# Replacing residues in an antibody Fv against the PGDYG protein

The target is the PGDYG protein from Pseudomonadota: MPMLADIDLRSDPAAAFYLKHEVVDVVFATEPGELISREGPNRYQPGDALITSRGGDRWCVSRDRFDPKYEAVPPLAHGQDGAYRNKPIPVLAREMHEAFSIARSAGGDVLHGKPGDWLMQYAPGDYGITERARFEQVYRPLQD

The starting Fv, with heavy chain (HC) and light chain (LC) each numbered sequentially: VH: QITLKESGPTLVKPTQTLTLTCTVSGFLLTLYKDHWIRQPPGKALEWLGVIDNKGDTTYNAAFMSRLTITKDNSKNQVVLTMNNMDPVDTATYYCARPEGHWSNSDYWGQGTLVTVSS VL: DIQMTQSPSSLSASVGDRVTITCKASQDVYFFLAWYQQKPGKAPKLLIYDATTRETGVPDRFSGSGYGTDFTFTISSLQPEDIATYFCQQGPRKRFTFGQGTKLEIK

This is the structural model for those sequences.
């Protein structure tokens, strides 16, 4: 299984920009605590956004990282508990046809992908992997 | 070191065809797009077109009837051809690799002034 | 095509002043908005990319804000070396569009 290095999807002909389109349920924490995500326990502080996807996945995001990435679904006002959607922030992605590994970031965790997974690039040196079924559900290609 | 350099004639007569060559160094045209942009003296920048890493082109609609961009990846050259030149086409012509996204890799040539006059 | 409308077309300000230039896109360009500085006889120099991020080596007095269609470029304290024409550019999709530029002069 090859470890990918020096990846930049800006120059990959199989890559394109995609927009994440997903409505999630958000509760803003009033106490510190912990929730269980796909990655294991995530600790949170008062004010953090506690997010539940429509598929039941959960995670938390600090308020300063949440506010620029999400908007309330009307008639909800921002800051209230309820339905939010991602702001349409484009990301670079491509489908991978073979197993691979890549470091999430310099000095970060090594991620392992399977054939059919999507390689995501959020910024230079900042990668992720999205499984095919989820990618197809929540991402759409950016139209010209 | 990444560089782009425009070369070609600096004086063209009306109705003639302009051919400019952009010679690039420090990167591969199979991996990056290359743009042509011009600027008439004292006026705004005008984007002319782009050739992508696969060789596909997109042109500004105002110029597409007389504009062709081609490239030779092995020679590191991108060529602009513009037919039927007119005095209003007098401008500094730039080739550039402006990414506009996650950039610390936005590179411009120094430009070449092309004067169109009889 | 996406039109970029920049204002003002020119402005004069004193050293130390806060300078603000705006750019409006005719369609949503998300964060794909750059700000350039161009001095006479020189190629444009990138200052801000992805709407808000300073290019390497660009002084802290330059900043950008906005998302979608309305964008702002700010010089917090104008310096004599900031005399230039400034313009916005949408990309990196297939087509680029430039604002018409703002000529900045020192009083």
């Amino acid at each position: 299984m090859p470890m990918l290095a020096d990846i930049d999807l800006r120059s990959d002909p199989a890559a394109a920009f995609y927009l994440k389109h997903e409505v999630v349920d958000v509760v803003f924490a009033t106490e510190p605590g912990e929730l269980i995500s796909r990655e294991g326990p995530n600790r949170y502080q008062p004010g953090d956004a506690l997010i539940t996807s429509r598929g039941g996945d959960r995670w938390c995001v600090s308020r300063d990282r949440f506010d620029p990435k999400y908007e309330a679904v009307p008639p909800l006002a921002h800051g209230q508990d309820g339905a939010y959607r991602n702001k349409p922030i484009p990301v670079l992605a491509r489908e991978m046809h073979e197993a691979f590994s890549i470091a999430r970031s310099a000095g970060g965790d090594v991620l392992h992908g399977k054939p059919g997974d999507w390689l995501m690039q959020y910024a230079p040196g900042d990668y992720g992997i999205t499984e095919r079924a989820r990618f197809e559900q929540v991402y759409r290609p950016l139209q010209d | 070191q990444i560089t782009l350099k425009e070369s070609g004639p600096t004086l063209v007569k009306p109705t003639q065809t302009l051919t400019l060559t952009c010679t690039v160094s420090g990167f591969l045209l199979t991996l990056y797009k290359d743009h042509w942009i011009r600027q008439p003296p004292g006026k705004a920048l005008e984007w002319l077109g782009v050739i992508d890493n696969k060789g596909d082109t997109t042109y500004n609609a105002a110029f597409m009837s007389r504009l062709t961009i081609t490239k030779d990846n092995s020679k590191n050259q991108v060529v602009l051809t513009m037919n039927n030149m007119d005095p209003v086409d007098t401008a500094t012509y730039y080739c550039a690799r402006p990414e506009g996204h996650w950039s610390n890799s936005d590179y411009w040539g120094q430009g070449t002034l092309v004067t169109v006059s009889s | 095509d996406i039109q970029m409308t920049q204002s003002p077309s020119s402005l004069s300000a004193s050293v130390g002043d806060r300078v603000t230039i705006t750019c409006k896109a005719s369609q949503d360009v998300y964060f794909f908005l750059a700000w350039y500085q161009q001095k006479p006889g020189k190629a444009p120099k990138l200052l801000i990319y992805d709407a808000t991020t300073r290019e390497t080596g660009v002084p802290d007095r330059f900043s950008g804000s906005g998302y979608g269609t309305d964008f702002t470029f700010t010089i917090s304290s104008l310096q004599p070396e900031d005399i230039a024409t400034y313009f916005c550019q949408q990309g990196p999709r297939k087509r680029f569009t430039f604002g018409q530029g703002t000529k900045l002069e020192i009083k």

Every structure and outcome here is a computed prediction, and no binding has been measured.

## HC leucine 31 to phenylalanine, LC tyrosine 30 to aspartate, LC phenylalanine 31 to tryptophan

HC Leu31 grazes target Ser11. LC Tyr30 rests on target Leu19, Pro88, Pro90 and Leu142, and LC Phe31 on Ile89 and Pro90. So if I introduce these three replacements, does predicted binding go down?

Yes, it drops sharply, and the starting design remains the parent, the one we build on. No reliable pose emerges. A charged aspartate on that nonpolar patch is a plausible cause, but the replacements cannot be separated.

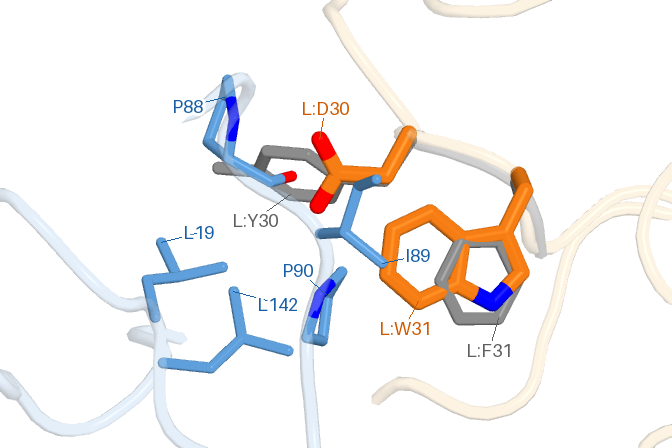
LC Trp31 and Asp30 overlaid on the parent's pose near target Leu19, Pro88, Ile89, Pro90 and Leu142, with old side chains gray, new ones orange and target residues blue. The close-ups each come from a single predicted structure, whose polar contacts are dashed; the text follows the consensus of the predictions, so the two can differ.

## HC tryptophan 102 to tyrosine, LC tyrosine 30 to leucine

HC Trp102 hydrogen-bonds through its backbone to target Arg10 and lies against Arg10, Leu92 and Gln121 through Pro124. LC Tyr30 covers the nonpolar patch. Can this pair be regarded as beneficial for engaging the target?

No, it is predicted to be detrimental, and we keep the parent. The pose is uncertain, though both new side chains are smaller and may cover less surface.

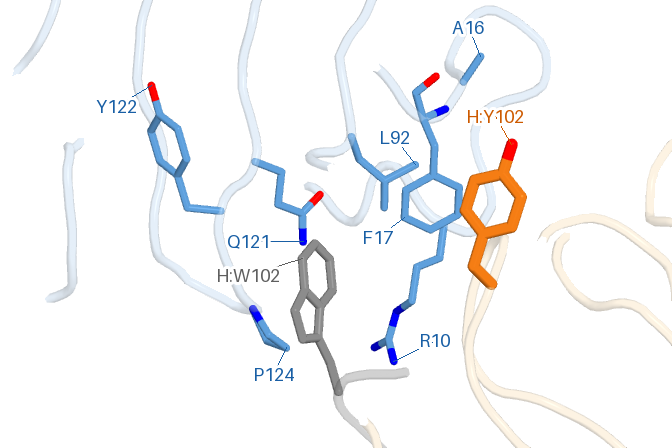
HC tryptophan 102 to tyrosine, overlaid on the parent's pose near target Arg10, Phe17, Leu92 and Tyr122.

## HC tryptophan 102 to tyrosine

Now take only the broadly packed tryptophan in CDR-H3. Does tyrosine here give the target a stronger partner than the parent?

No, a weaker one in the prediction, so the parent stays. The variant cannot be placed with confidence. In this background, one ring may be unable to stand in for tryptophan's two.

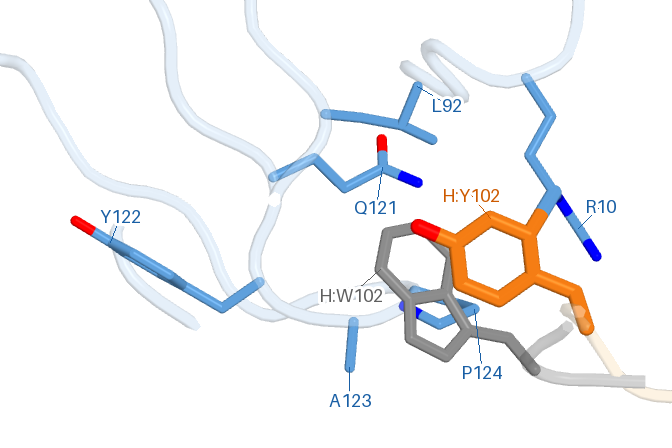
HC tryptophan 102 to tyrosine, with target Arg10, Leu92 and Gln121 through Pro124.

## HC leucine 29 to proline, tryptophan 102 to tyrosine, serine 105 to leucine

HC Leu29 in CDR-H1 has no lasting target contact, while HC Ser105 brushes target Arg10, the residue HC Trp102 holds. Does this variant represent an improvement in binding?

Yes, a predicted improvement, and all three replacements enter the new parent. HC Tyr102 now packs only against target Arg10. Its neighbor HC His101 gains hydrogen bonds to the target backbone at Arg10, Asp12 and Ala15 while leaving Phe17, and LC Phe31 leaves target Ile89.

Since the tyrosine alone does worse, one or both companions must matter. They may reshape the loops to seat the histidine better.

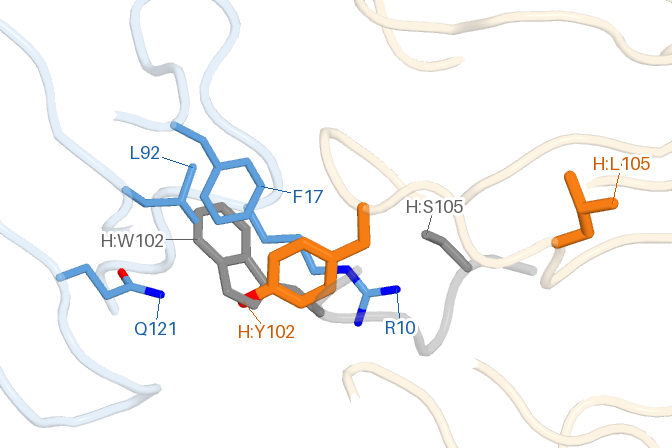
HC Tyr102 and Leu105 near target Arg10, Phe17, Leu92 and Gln121, with the old binder overlaid on the new pose.

## LC tyrosine 30 to valine

In this parent, LC Tyr30 of CDR-L1 lies on target Pro88, Pro90 and Leu142. If I put valine there, does modelled binding go down?

Yes, it drops, and the tyrosine stays. There is no dependable pose, but nonpolar character alone seems insufficient. Aromatic rings stack well against prolines, and valine lacks both their flat face and their reach.

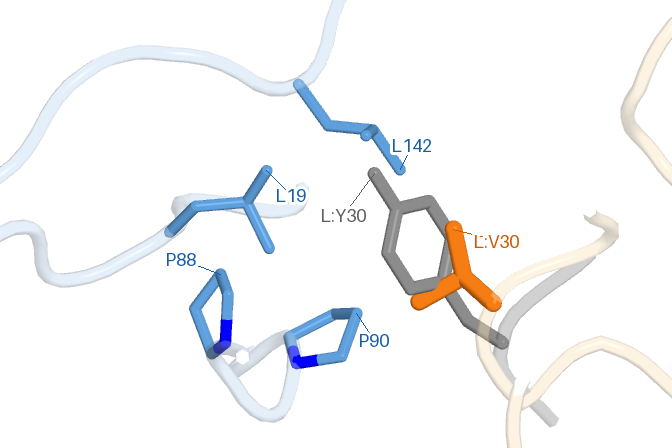
LC tyrosine 30 to valine, with target Leu19, Pro88, Pro90 and Leu142.

## HC histidine 101 to proline, asparagine 104 to lysine

Besides its hydrogen bonds, HC His101 nestles against target Arg10, Ala15 and Leu92. HC Asn104 makes no consistent contact. Can we call these replacements beneficial?

No, they are computed to be severely detrimental and are dropped. No clear pose results. Proline has neither a backbone NH nor a polar side chain, so it probably breaks the histidine's network, although the lysine may contribute.

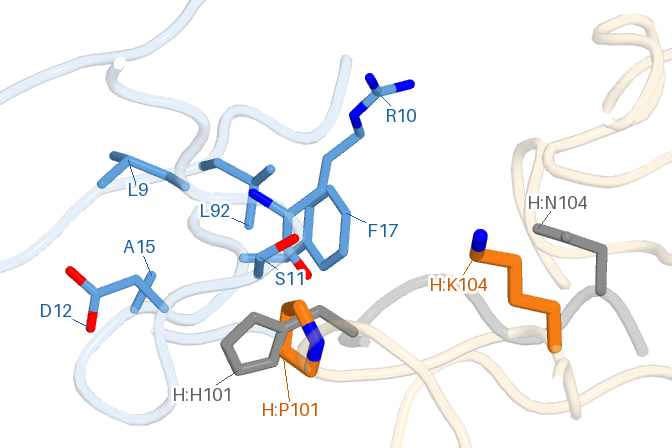
HC Pro101 and Lys104, with target Arg10, Asp12, Ala15, Phe17 and Leu92.

## HC leucine 31 to isoleucine, HC histidine 101 to aspartate, LC tyrosine 30 to arginine

HC Leu31 just reaches target Arg10, HC His101 grips the loop containing it, and LC Tyr30 covers the target's prolines. Would you expect a stronger partner from this variant?

The prediction is a far weaker one, leaving the parent unchanged. Without a trustworthy pose, we can only infer that aspartate suits backbone carbonyls poorly, being unable to donate hydrogen bonds, and that arginine is too polar for the proline patch.

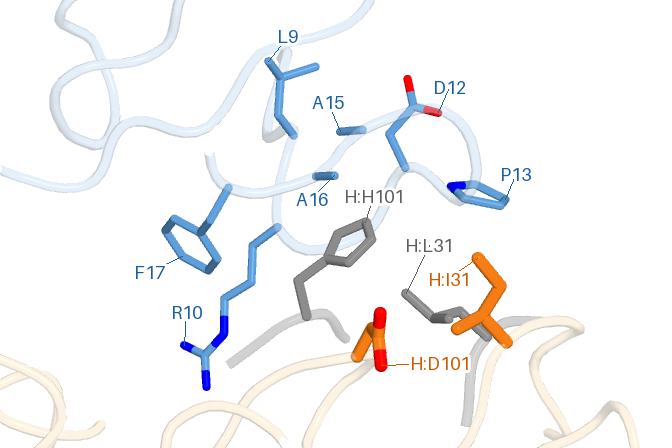
HC Asp101 and Ile31 overlaid on the parent's pose near target Arg10, Asp12, Pro13 and Ala15.

## LC tyrosine 30 to phenylalanine, phenylalanine 32 to leucine, arginine 93 to lysine

LC Tyr30 and Phe32 share target Pro90 and Leu142, and the latter also meets target Phe17. LC Arg93 skims target Asp144. Do three conservative replacements add up to an improvement?

No, to a predicted regression, and none is kept. The pose is unresolved. Losing the ring at LC position 32 could loosen the packing, but this variant does not isolate it.

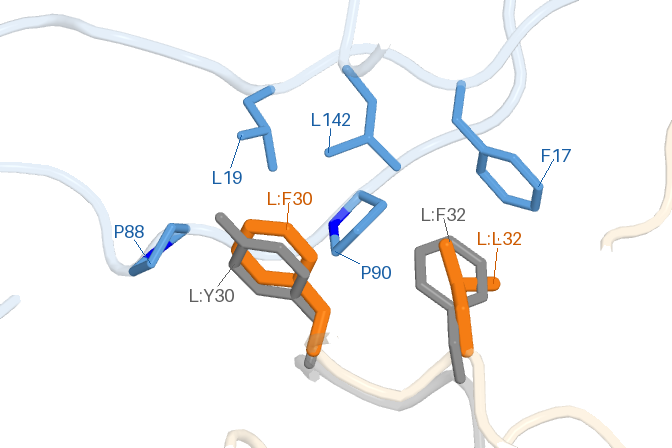
LC Phe30 and Leu32, with target Phe17, Leu19, Pro88, Pro90 and Leu142.

## HC threonine 30 to proline

HC Thr30 in CDR-H1 lightly touches target Pro13. If I introduce proline, does binding go down?

No, it is predicted to hold steady, and the parent is retained. HC Pro30 grazes target Ser11 and Pro13, and LC Tyr67 picks up packing on target Ile89. These peripheral contacts apparently count for little.

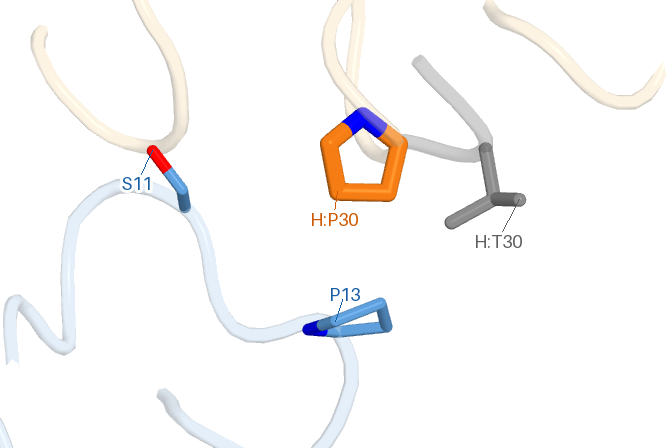
HC threonine 30 to proline, with target Ser11 and Pro13.

## HC aspartate 106 to glutamine, LC lysine 94 to arginine

HC Asp106 in CDR-H3 has no regular target contact, while the backbone of LC Lys94 in CDR-L3 hydrogen-bonds to target Asp144. Can this pair be regarded as beneficial?

Yes, it is beneficial in the prediction, and both are carried forward. LC Arg94 packs against target Asp144, and HC Gln106 stays clear of the target. The contacts do little to explain the gain. Removing a negative charge or adding a broader cationic group might help.

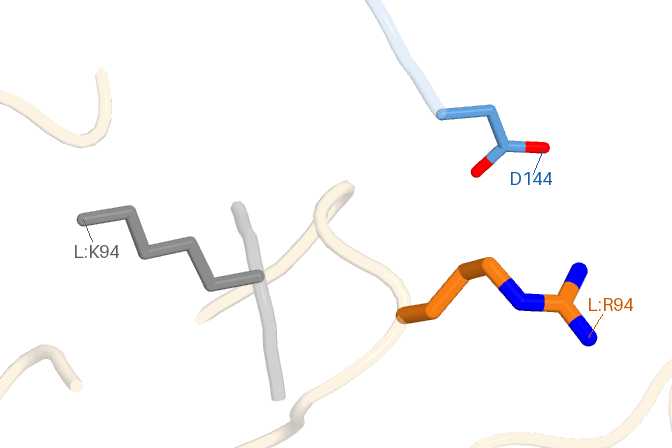
LC lysine 94 to arginine beside target Asp144, with the old binder overlaid on the new pose.

## HC lysine 33 to valine

HC Lys33 in CDR-H1 keeps no steady hold on the target. Does valine make the Fv a stronger partner?

No, it is expected to make a weaker one, so the lysine stays. Valine has no lasting contact either, leaving the loss unexplained. Charge or loop support may be involved.

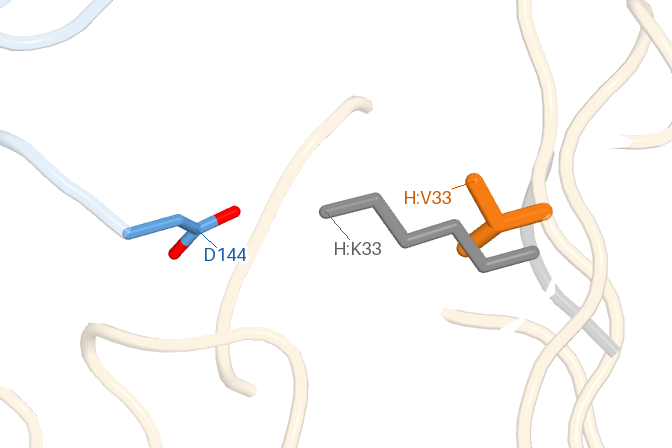
HC lysine 33 to valine, with target Asp144.

## HC tyrosine 102 to glutamine, LC aspartate 50 to glutamine

Both old residues meet target Arg10, HC Tyr102 by packing and LC Asp50, in CDR-L2, through a salt bridge. Does the double glutamine variant improve binding?

No, it is a computed regression and is set aside. HC Gln102 still lies against target Arg10, but LC Gln50 only brushes target Phe17. The lost salt bridge is a likely cost, and so is the loss of an aromatic face beside the arginine.

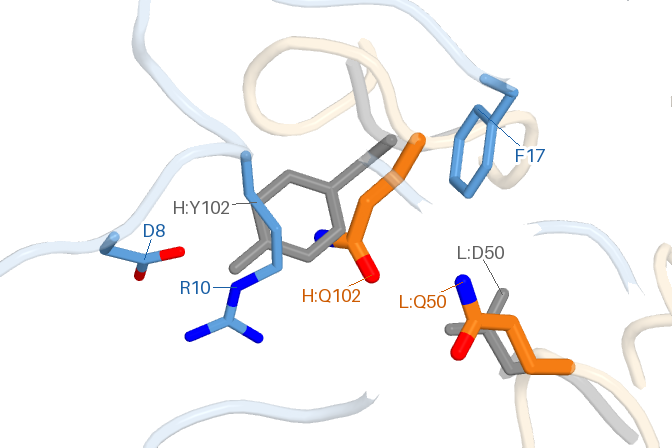
HC Gln102 and LC Gln50, with target Asp8, Arg10 and Phe17.

## HC proline 98 to glutamine

HC Pro98 sits at the base of CDR-H3, with no persistent target contact. So if I introduce glutamine, does binding go down?

No, predicted binding goes up, and this becomes the parent. The glutamine makes no persistent contact either, but the backbone of HC His101 gains another hydrogen bond to target Arg10. Releasing proline's constraint may let the loop settle more favorably.

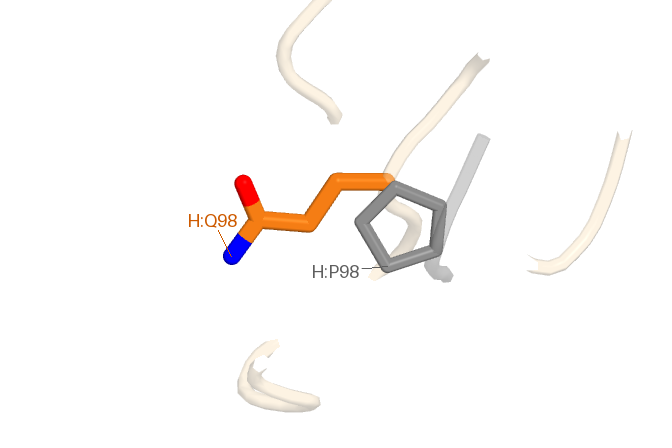
HC proline 98 to glutamine, with no target residue close enough to draw.

## HC histidine 101 to proline, LC proline 92 to valine

HC His101 bonds to target Arg10, Asp12 and Ala15, whereas LC Pro92 only skims target Leu142 and Asp144. Are these replacements beneficial for engagement?

No, they are predicted to be strongly detrimental, and the parent stands. No convincing pose appears. Both variants with HC Pro101 fare very badly, which implicates it, though it is never tried alone.

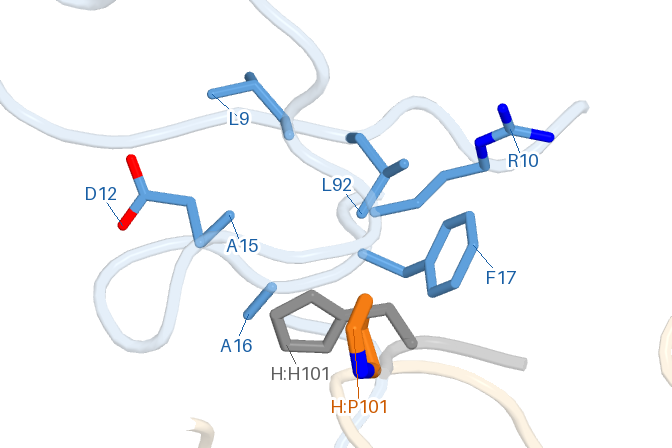
HC histidine 101 to proline, with target Arg10, Asp12, Ala15, Phe17 and Leu92.

## LC phenylalanine 31 to arginine, arginine 93 to serine

LC Phe31 rests on target Phe17 and Pro90. LC Arg93 lies along target Gln143 and Asp144, bonding to the former's backbone. Does replacing both give the target a stronger partner?

No, an equivalent one as modelled, so we keep the parent. LC Arg31 hydrogen-bonds to the backbone of target Pro90, LC Ser93 scarcely reaches target Asp144, and HC His101 gains packing on target Phe17. The new contacts may offset those lost.

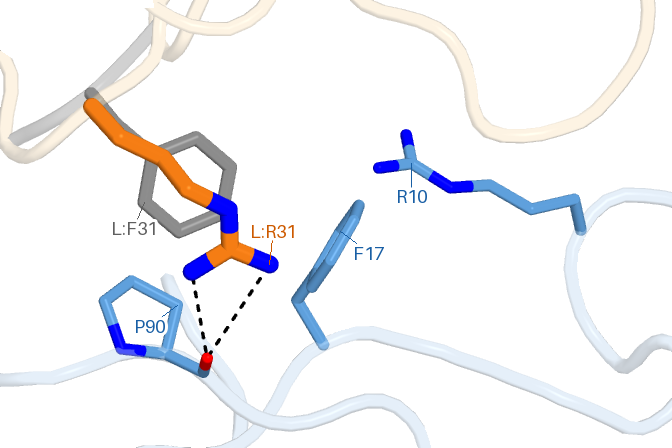
LC phenylalanine 31 to arginine, with target Arg10, Phe17 and Pro90.

## LC arginine 94 to alanine

LC Arg94 meets target Asp144 through packing and a backbone hydrogen bond. Does the alanine variant represent an improvement?

No, predicted binding is neither better nor worse, and the arginine stays. Alanine only grazes target Asp144, so that contact seems dispensable. This hints that HC Gln106 mattered in the earlier pair, without proving it.

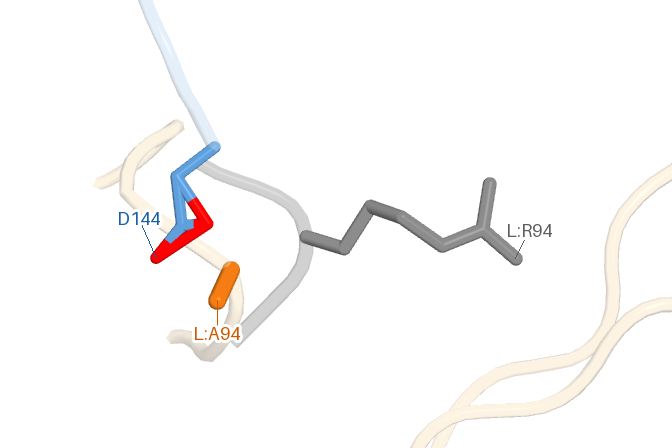
LC arginine 94 to alanine, with target Asp144.

## LC phenylalanine 32 to proline, arginine 94 to asparagine

LC Phe32 sits among target Phe17, Pro90 and Leu142, and LC Arg94 beside target Asp144. If I introduce both replacements, does binding go down?

Yes, it drops steeply in the prediction, and neither is kept. LC Pro32 has no stable contact, and LC Asn94 hardly meets target Asp144. LC Tyr30 loses target Leu19 and Leu142, while HC His101 loses a bond to target Arg10 and gains packing on Phe17. Since LC position 94 tolerates alanine, the proline is the likelier cause, removing a ring and perhaps bending CDR-L1.

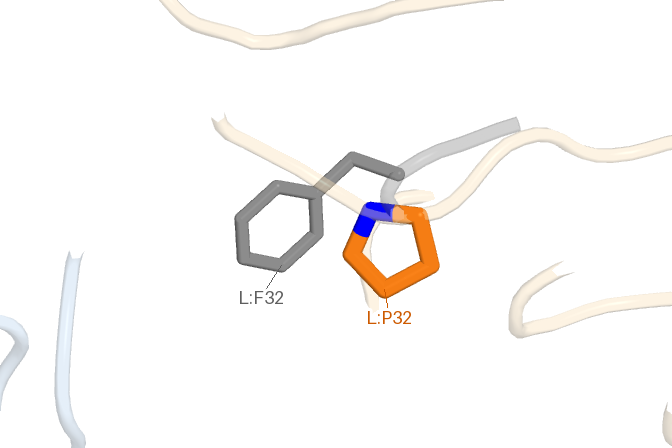
LC phenylalanine 32 to proline, with the old binder overlaid on the new pose and no target residue close enough to draw.

## What the predictions favor

The best design overall carries HC leucine 29 to proline, proline 98 to glutamine, tryptophan 102 to tyrosine, serine 105 to leucine and aspartate 106 to glutamine, plus LC lysine 94 to arginine. It is predicted to bind far better than the start, with a confidently modelled interface.

Its sequence: VH: QITLKESGPTLVKPTQTLTLTCTVSGFLPTLYKDHWIRQPPGKALEWLGVIDNKGDTTYNAAFMSRLTITKDNSKNQVVLTMNNMDPVDTATYYCARQEGHYSNLQYWGQGTLVTVSS VL: DIQMTQSPSSLSASVGDRVTITCKASQDVYFFLAWYQQKPGKAPKLLIYDATTRETGVPDRFSGSGYGTDFTFTISSLQPEDIATYFCQQGPRRRFTFGQGTKLEIK

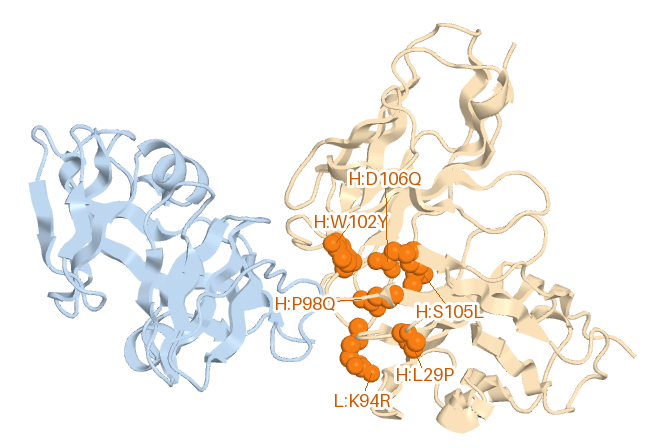
The whole final complex, with the target pale blue, the binder pale orange and side chains that differ from the start as orange spheres.

So what does this target want? Around its Arg10, the predictions favor histidine at HC 101 to bond with the loop's backbone, an aromatic ring at HC 102, and aspartate at LC 50 for the salt bridge. Tyrosine at HC 102 succeeds here only alongside HC Pro29 and Leu105. Over target Phe17, Leu19, Pro88, Pro90 and Leu142, they favor aromatic side chains at LC 30 and 32.

HC 30 and LC 31, 93 and 94 appear more forgiving, while HC Gln98 and Lys33 are preferred despite lacking steady contact. The predictions argue against small or charged residues at LC 30, proline or aspartate at HC 101, losing the ring at LC 32, and stripping target Arg10 of its partners, although most of these warnings rest on combined replacements.